The starting design is a 113-residue nanobody that lies sideways against a bacterial cupin type-1 domain-containing protein, using its framework as well as its CDRs. Every binding effect described here is computed, as is every structure; nothing has been measured.

Target sequence: MDLTNLYDILTQSKVDENVGIKVEKLTGDNYFSFYVAEIAPQKYVRPHYHSKGNEIYQILEGNGLMKIGTVSLNKICWENEFNVKKGDCFTIVENKVHQLFNVDSQKLIAIFGCPASHLGNDRFFVE

Starting nanobody, numbered sequentially rather than by an antibody scheme: DVQLQASGGGSVQAGGSLRLSCVASQNISDFIMLGWYRQVPGSQRERVALIVDSSKLYAGSVEGRFTISRDNAKNSIYLQMNNLKPEDSAVYYCRANRDDGYWGQGTQVTVSS

The predicted pose of the binder on its target:
């Protein structure tokens, strides 16, 4: 059993200041793993989806906008968007393209759980 | 890096209006996230109005009173502030998603009762 602290992991993480996004593994195995994401003010992740398995998000700090949609022929059809804040918990189901924006002047910190492949060969960017 | 210069602040009586302008040093047409924040001394900066892709987001305290807009041809964003209240008094800053961490001086808005 490994014990990790997400704040220690974030402090040690390197980030390209132009990207402003840290994503680090916390714990888990190939079937289910936890990750922490830290998004700098006014930054956002690239839109993407996964073909197998859900992602469960828990917002720990800050305020964001989560956009969710579908993809057809590598084009995004945005269907919904939600303001997300500290304490919010939600599921992104498989095959839904999603994009998280930090709409705040503070860091946005979330943890998310998913199969480990979502950080590897089961991650498809759409732009 | 994009440099942003905010202007248009001033003093106004409660119920009045002001229009803030922010001119960017570079083309902003590709920016999908830009807008306005404000800060009262001793507090953290708070979001006022933000353009995110095709959506506009407003703080609840200003919704219906403030309107954000952008003019890509002039590399500018604007904040129309109507029905101003004393609690809107703050330094207003404009930001874009190519953020270098520098907030600049902003523009002071002071609303007297």
């Amino acid at each position: 059993m490994d014990l990790t602290n997400l704040y220690d992991i974030l402090t040690q993480s390197k980030v390209d200041e132009n990207v402003g996004i840290k994503v680090e593994k916390l714990t888990g195995d190939n079937y289910f793993s936890f990750y922490v994401a830290e998004i700098a003010p006014q930054k956002y992740v690239r839109p993407h989806y996964h073909s197998k398995g859900n992602e469960i998000y828990q917002i720990l700090e800050g305020n964001g906008l989560m956009k969710i949609g579908t993809v057809s022929l590598n084009k995004i059809c945005w269907e919904n968007e939600f303001n997300v804040k500290k304490g919010d918990c939600f599921t992104i189901v498989e095959n839904k393209v999603h994009q998280l924006f930090n709409v705040d002047s503070q860091k946005l910190i979330a943890i998310f759980g998913c199969p480990a492949s979502h950080l590897g060969n089961d991650r498809f960017f759409v732009e | 890096d994009v440099q942003l210069q905010a202007s248009g602040g001033g003093s106004v009586q409660a119920g009045g209006s002001l229009r803030l302008s922010c001119v960017a040093s570079q083309n902003i047409s590709d920016f999908i996230m830009l807008g306005w924040y404000r800060q009262v001394p001793g507090s953290q900066r708070e979001r006022v109005a933000l353009i995110v892709d095709s959506s506009k987001l407003y703080a609840g305290s200003v919704e219906g009173r403030f309107t954000i807009s952008r003019d890509n041809a002039k590399n500018s964003i604007y904040l129309q502030m109507n029905n101003l209240k004393p609690e809107d008094s703050a330094v207003y800053y404009c930001r874009a998603n190519r953020d270098d961490g520098y907030w600049g001086q902003g523009t002071q808005v002071t609303v007297s009762s």

In CDR1, Ile32 and Met33 rest against the target's Tyr44, with Ile32 also reaching Phe101. In CDR2, Val52 covers the target's Leu65 and Phe101, while Leu50 and Leu57 flank its Val103. Beside this hydrophobic patch, the binder's Asp53 forms a salt bridge with the target's Lys67, and Ser55 hydrogen-bonds to its Glu81. Framework Tyr37 and CDR3 Arg95 both hydrogen-bond to the target's Gln42. This design is the first baseline, and each candidate is built on the best one so far.

The first candidate, L50I/L57P, has no appreciable predicted effect on binding, so the baseline stays. Both CDR2 leucines lean on the target's Val103; Ile50 only grazes it, and Pro57 just brushes Val103 and Asn83. Close packing at these two positions seems dispensable, at least with nonpolar replacements.

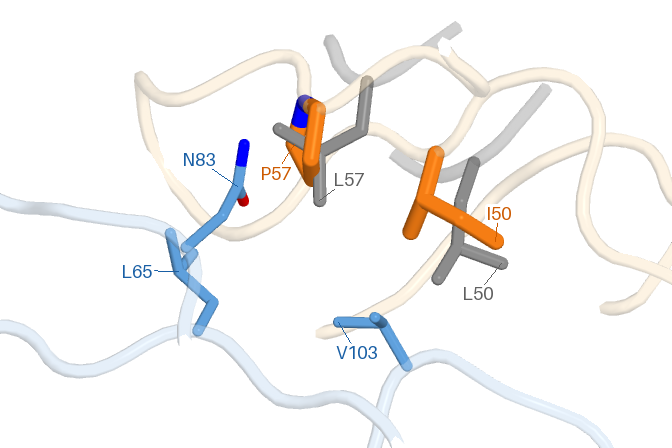
L50I and L57P near the target's Leu65, Asn83 and Val103, with old side chains in gray, new ones in orange and target residues in blue. Throughout, dashed lines are the polar contacts of just the one model drawn; some don't hold up in repeat predictions, and the text doesn't count them.

Against the target, the V52W/D99Q variant is predicted to perform far worse than the baseline. It finds no reliable binding pose, so its contacts cannot be read. The binder's Asp99, in CDR3, hardly reaches the target's Lys43, whereas Val52 sits directly on Leu65 and Phe101. I suspect the indole is too large for that spot, though the two changes are not separated.

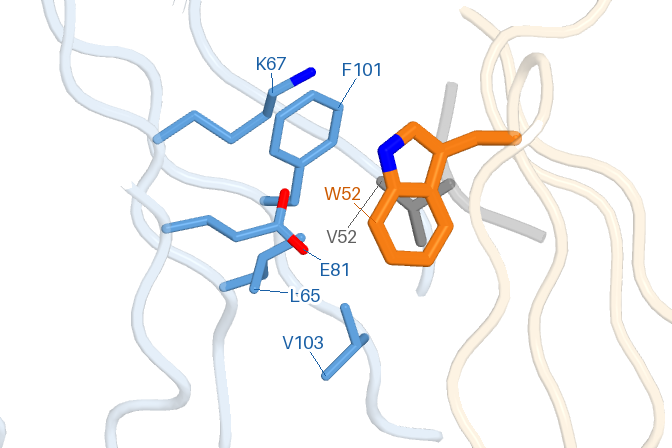
V52W, laid onto the baseline pose, with the target's Leu65, Lys67, Glu81, Phe101 and Val103.

With L50E, predicted affinity sinks far below the baseline, and the nanobody no longer docks convincingly. A carboxylate replaces a leucine that touches the target's Val103, and it would have to shed water beside a side chain that offers no hydrogen bond. Since isoleucine is tolerated here, polarity probably matters more than exact shape.

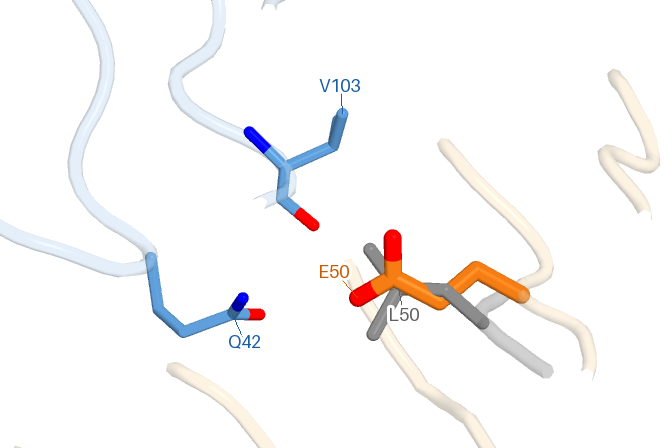
L50E beside the target's Gln42 and Val103.

From what the model says, I32W/S55Y likely diminishes binding. The binder's Ile32 fits against the target's Tyr44 and Phe101, and Ser55 offers a short hydroxyl to Glu81. Two large rings may crowd those sites, but the variant's placement is too uncertain to tell which is responsible.

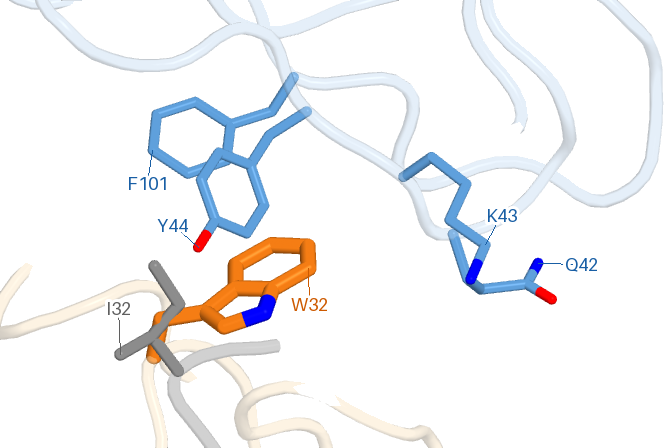
I32W with the target's Gln42, Lys43, Tyr44 and Phe101.

R98N/D100E, in CDR3, is predicted to be favorable and becomes the baseline. Arg98 makes only glancing contact with the target's Lys43, while Asn98 forms a backbone hydrogen bond to Tyr44. Neither acid at position 100 holds a steady contact. Removing a positive charge near a lysine may let the loop settle closer, although a contribution from Glu100 cannot be excluded.

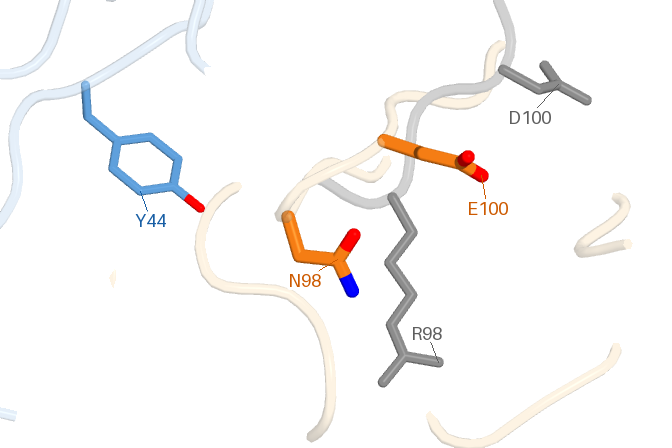
R98N and D100E, with the old binder laid onto the new pose and the target's Tyr44 drawn.

The D53T variant is expected to perform on par with the baseline and is not kept. The CDR2 salt bridge to the target's Lys67 gives way to a hydrogen bond from the threonine, and the binder's Ser55 picks up another to the same lysine. Neutral partners apparently serve Lys67 about as well as an acid does.

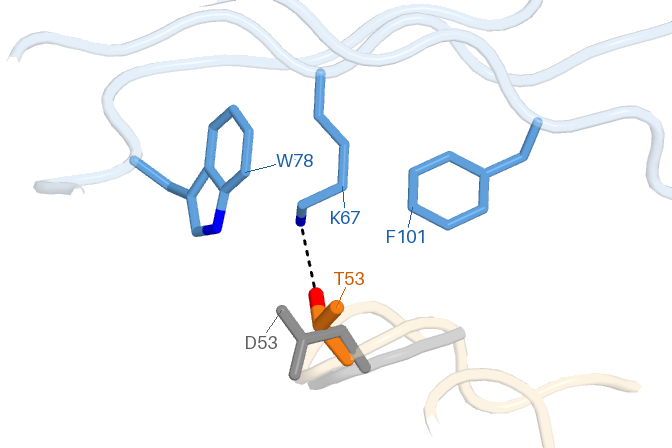
D53T with the target's Lys67, Trp78 and Phe101.

For S55F/L57S, modelled affinity falls below the baseline. Phe55 lies against the target's Leu65, Glu81 and Asn83 but cannot keep the serine's hydrogen bond to Glu81. Ser57 bonds to Asn83, giving up the leucine's contacts with Leu65 and Val103, and the binder's Arg95 loses its bond to the target's Gln42. Swapping the polar and greasy positions seems to match this surface less well.

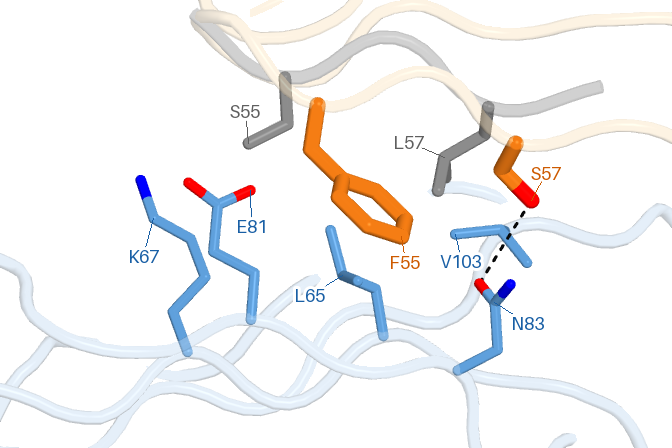
S55F and L57S with the target's Leu65, Lys67, Glu81, Asn83 and Val103.

The model indicates that D53R greatly enhances binding, and it is carried forward. Putting arginine beside the target's Lys67 costs a salt bridge, but the long side chain lies along Lys67, Trp78 and Phe101 and hydrogen-bonds to the target's Gln99. The binder's Ser55 again gains a bond to Lys67. The likely advantage is reach: arginine can cover aromatic surface and still deliver a polar tip, which neither aspartate nor threonine does here.

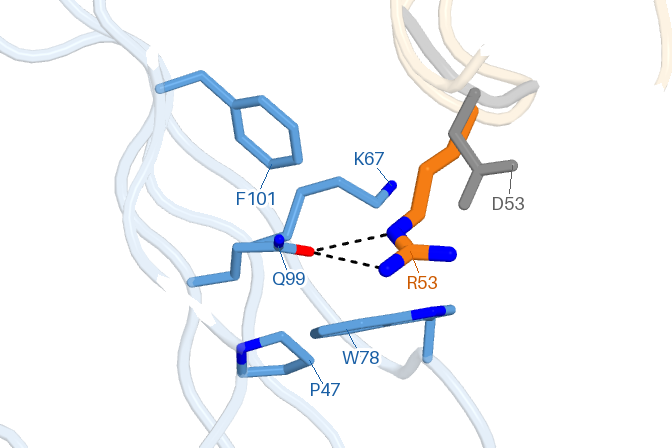
D53R with the target's Pro47, Lys67, Trp78, Gln99 and Phe101.

V52L/L57Y is strongly unfavorable in the prediction, and no dependable pose emerges. Both original CDR2 residues touch the target's Leu65, and Val52 also meets Phe101. Leucine branches farther from the backbone than valine and may fit poorly, or the tyrosine may be too bulky; this pair cannot distinguish the two.

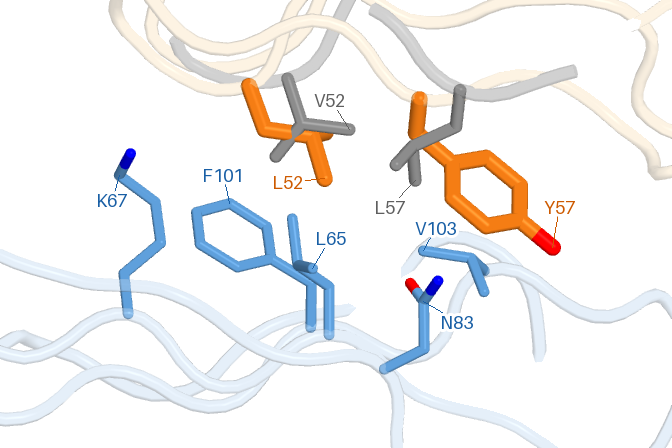
V52L and L57Y with the target's Leu65, Lys67, Asn83, Phe101 and Val103.

The I32Y/L57F variant is predicted to do much worse than the baseline. Locally it looks attractive: Tyr32 keeps the target's Tyr44 and Phe101, reaches Gln99 and hydrogen-bonds to Glu127, while Phe57 adds Val103 to its Leu65 contact. Elsewhere, however, the binder loses Met33's packing on Val103, Arg47's salt bridge to Asp104 and Ser55's bond to Lys67. The rings may gain their own contacts by shifting the rest of the interface.

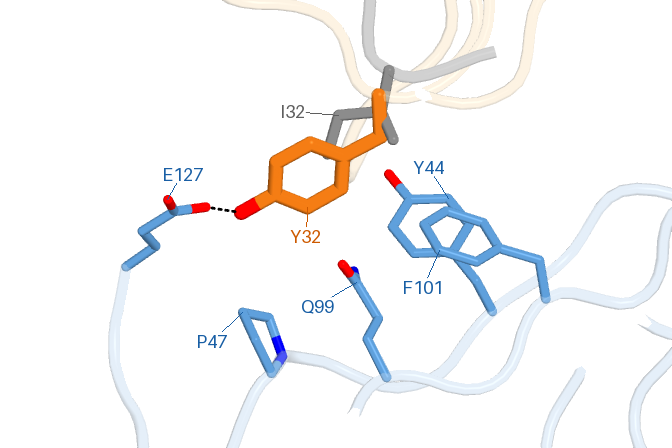
I32Y with the target's Tyr44, Pro47, Gln99, Phe101 and Glu127.

The affinity of V52I/R95N probably rises above the baseline in the model, and both changes are kept. Ile52 covers the target's Leu65 and Phe101 as valine does, with one more carbon and the same beta branch. Asn95 largely withdraws from the target's Gln42, and the binder's Tyr37 gains a hydrogen bond there, along with packing on Val103. CDR3 Asn97 trades a bond to the target's Gln42 backbone for a backbone bond to Tyr44, while Met33 and Leu57 let go of Val103 and Leu65, respectively. Better filling at 52 or more room around Gln42 could each explain the gain.

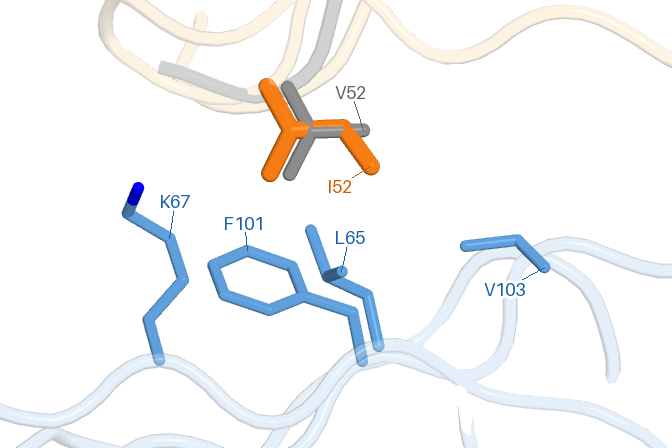
V52I with the target's Leu65, Lys67, Phe101 and Val103.

By the model's account, I52W/R53L sharply weakens binding, leaving no credible docked arrangement. In this baseline, Arg53 touches the target's Lys67 and Trp78, bonds to Gln99 and also forms a salt bridge with Glu127. Leucine can make neither polar link, and tryptophan again risks overfilling the site on the target's Leu65 and Phe101.

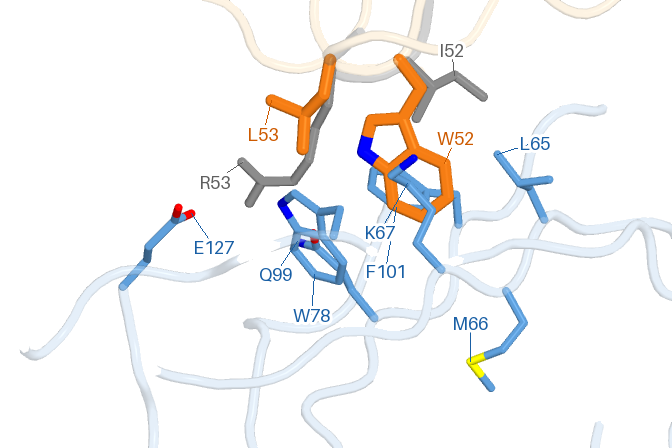
R53L and I52W, laid onto the baseline pose, with the target's Leu65, Lys67, Trp78, Gln99, Phe101 and Glu127.

I52G/R53P is also computed to be highly unfavorable, with no well-defined pose. Glycine removes the side chain covering the target's Leu65 and Phe101, and proline removes the arginine's reach to Gln99 and Glu127. Together they may also reshape CDR2, one loosening the backbone and the other constraining it.

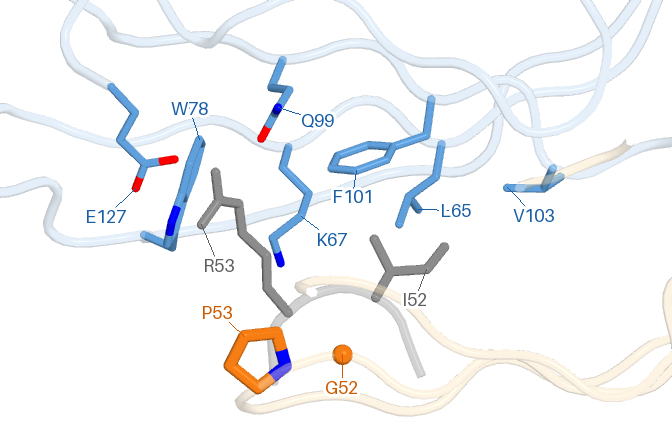
R53P and I52G, laid onto the baseline pose, with the target's Leu65, Lys67, Trp78, Gln99, Phe101 and Glu127.

On its own, R53P is predicted to perform far below the baseline. Pro53 touches the target's Phe101 and makes a backbone hydrogen bond to Lys67, but the contacts with Trp78, Gln99 and Glu127 are gone. Farther away, the binder's Tyr37, Arg47 and Asn97 lose links to the target's Val103, Asp104 and Tyr44, respectively. This single change suggests that Arg53 helps seat the whole nanobody, though proline's rigidity may add to the cost.

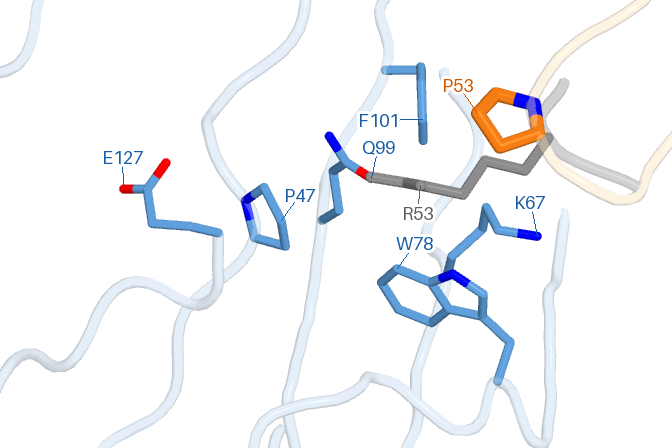
R53P with the target's Pro47, Lys67, Trp78, Gln99, Phe101 and Glu127.

With E100K, predicted affinity stays level, and the baseline keeps its glutamate. Either residue at this CDR3 position only skims the target's Lys43. Indifference to a full charge reversal suggests that the side chain mostly faces solvent.

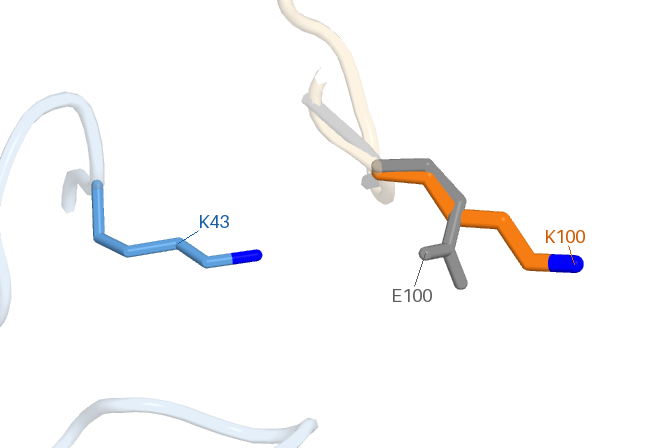
E100K near the target's Lys43.

From the model, I52A/N98F likely reduces binding severely, and the complex cannot be placed with confidence. Alanine would leave the target's Leu65 and Phe101 poorly covered, and a phenyl ring at 98 could disturb the CDR3 backbone bond to the target's Tyr44. Either might be enough.

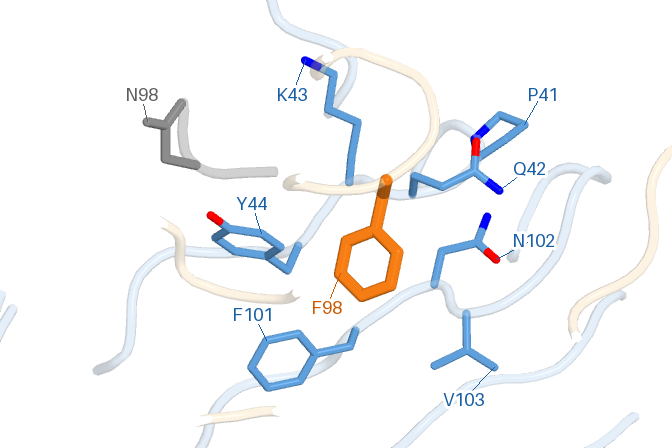
N98F, laid onto the baseline pose, with the target's Gln42, Lys43, Tyr44, Phe101 and Val103.

The best design overall carries V52I/D53R/R95N/R98N/D100E. It is predicted to bind far better than the start, with a confidently modelled interface.

Final sequence: DVQLQASGGGSVQAGGSLRLSCVASQNISDFIMLGWYRQVPGSQRERVALIIRSSKLYAGSVEGRFTISRDNAKNSIYLQMNNLKPEDSAVYYCNANNDEGYWGQGTQVTVSS

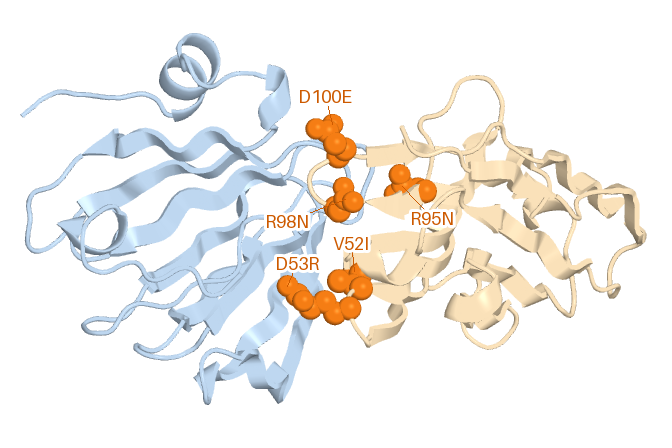
The whole final complex, with the target in pale blue, the binder in pale orange and side chains that differ from the start as orange spheres.

The predictions favor a binder that covers the target's Leu65, Phe101 and Val103 with modest aliphatic side chains and surrounds them with polar links. The clearest preference is arginine at binder position 53, lying along the target's Lys67 and Trp78 and reaching Gln99 and Glu127. Position 52 suits beta-branched isoleucine or valine; every other residue tried there fares badly, though always alongside a second change. Isoleucine at 32, nonpolar residues at 50 and 57, and a small hydroxyl at 55 for the target's Lys67 and Glu81 complete this face.

In the framework, the favored design keeps Tyr37 on the target's Gln42 and Val103, Arg47 paired with Asp104, and Arg45's backbone bond to Ser105. CDR3 holds the target's Lys43 and Tyr44 through backbone hydrogen bonds from positions 97 to 99, with asparagines at 95 and 98 and either charge at 100. The predictions argue against an acid at binder position 50 and proline at 53 and, less directly, against aromatic rings at 32, 52, 55 and 57.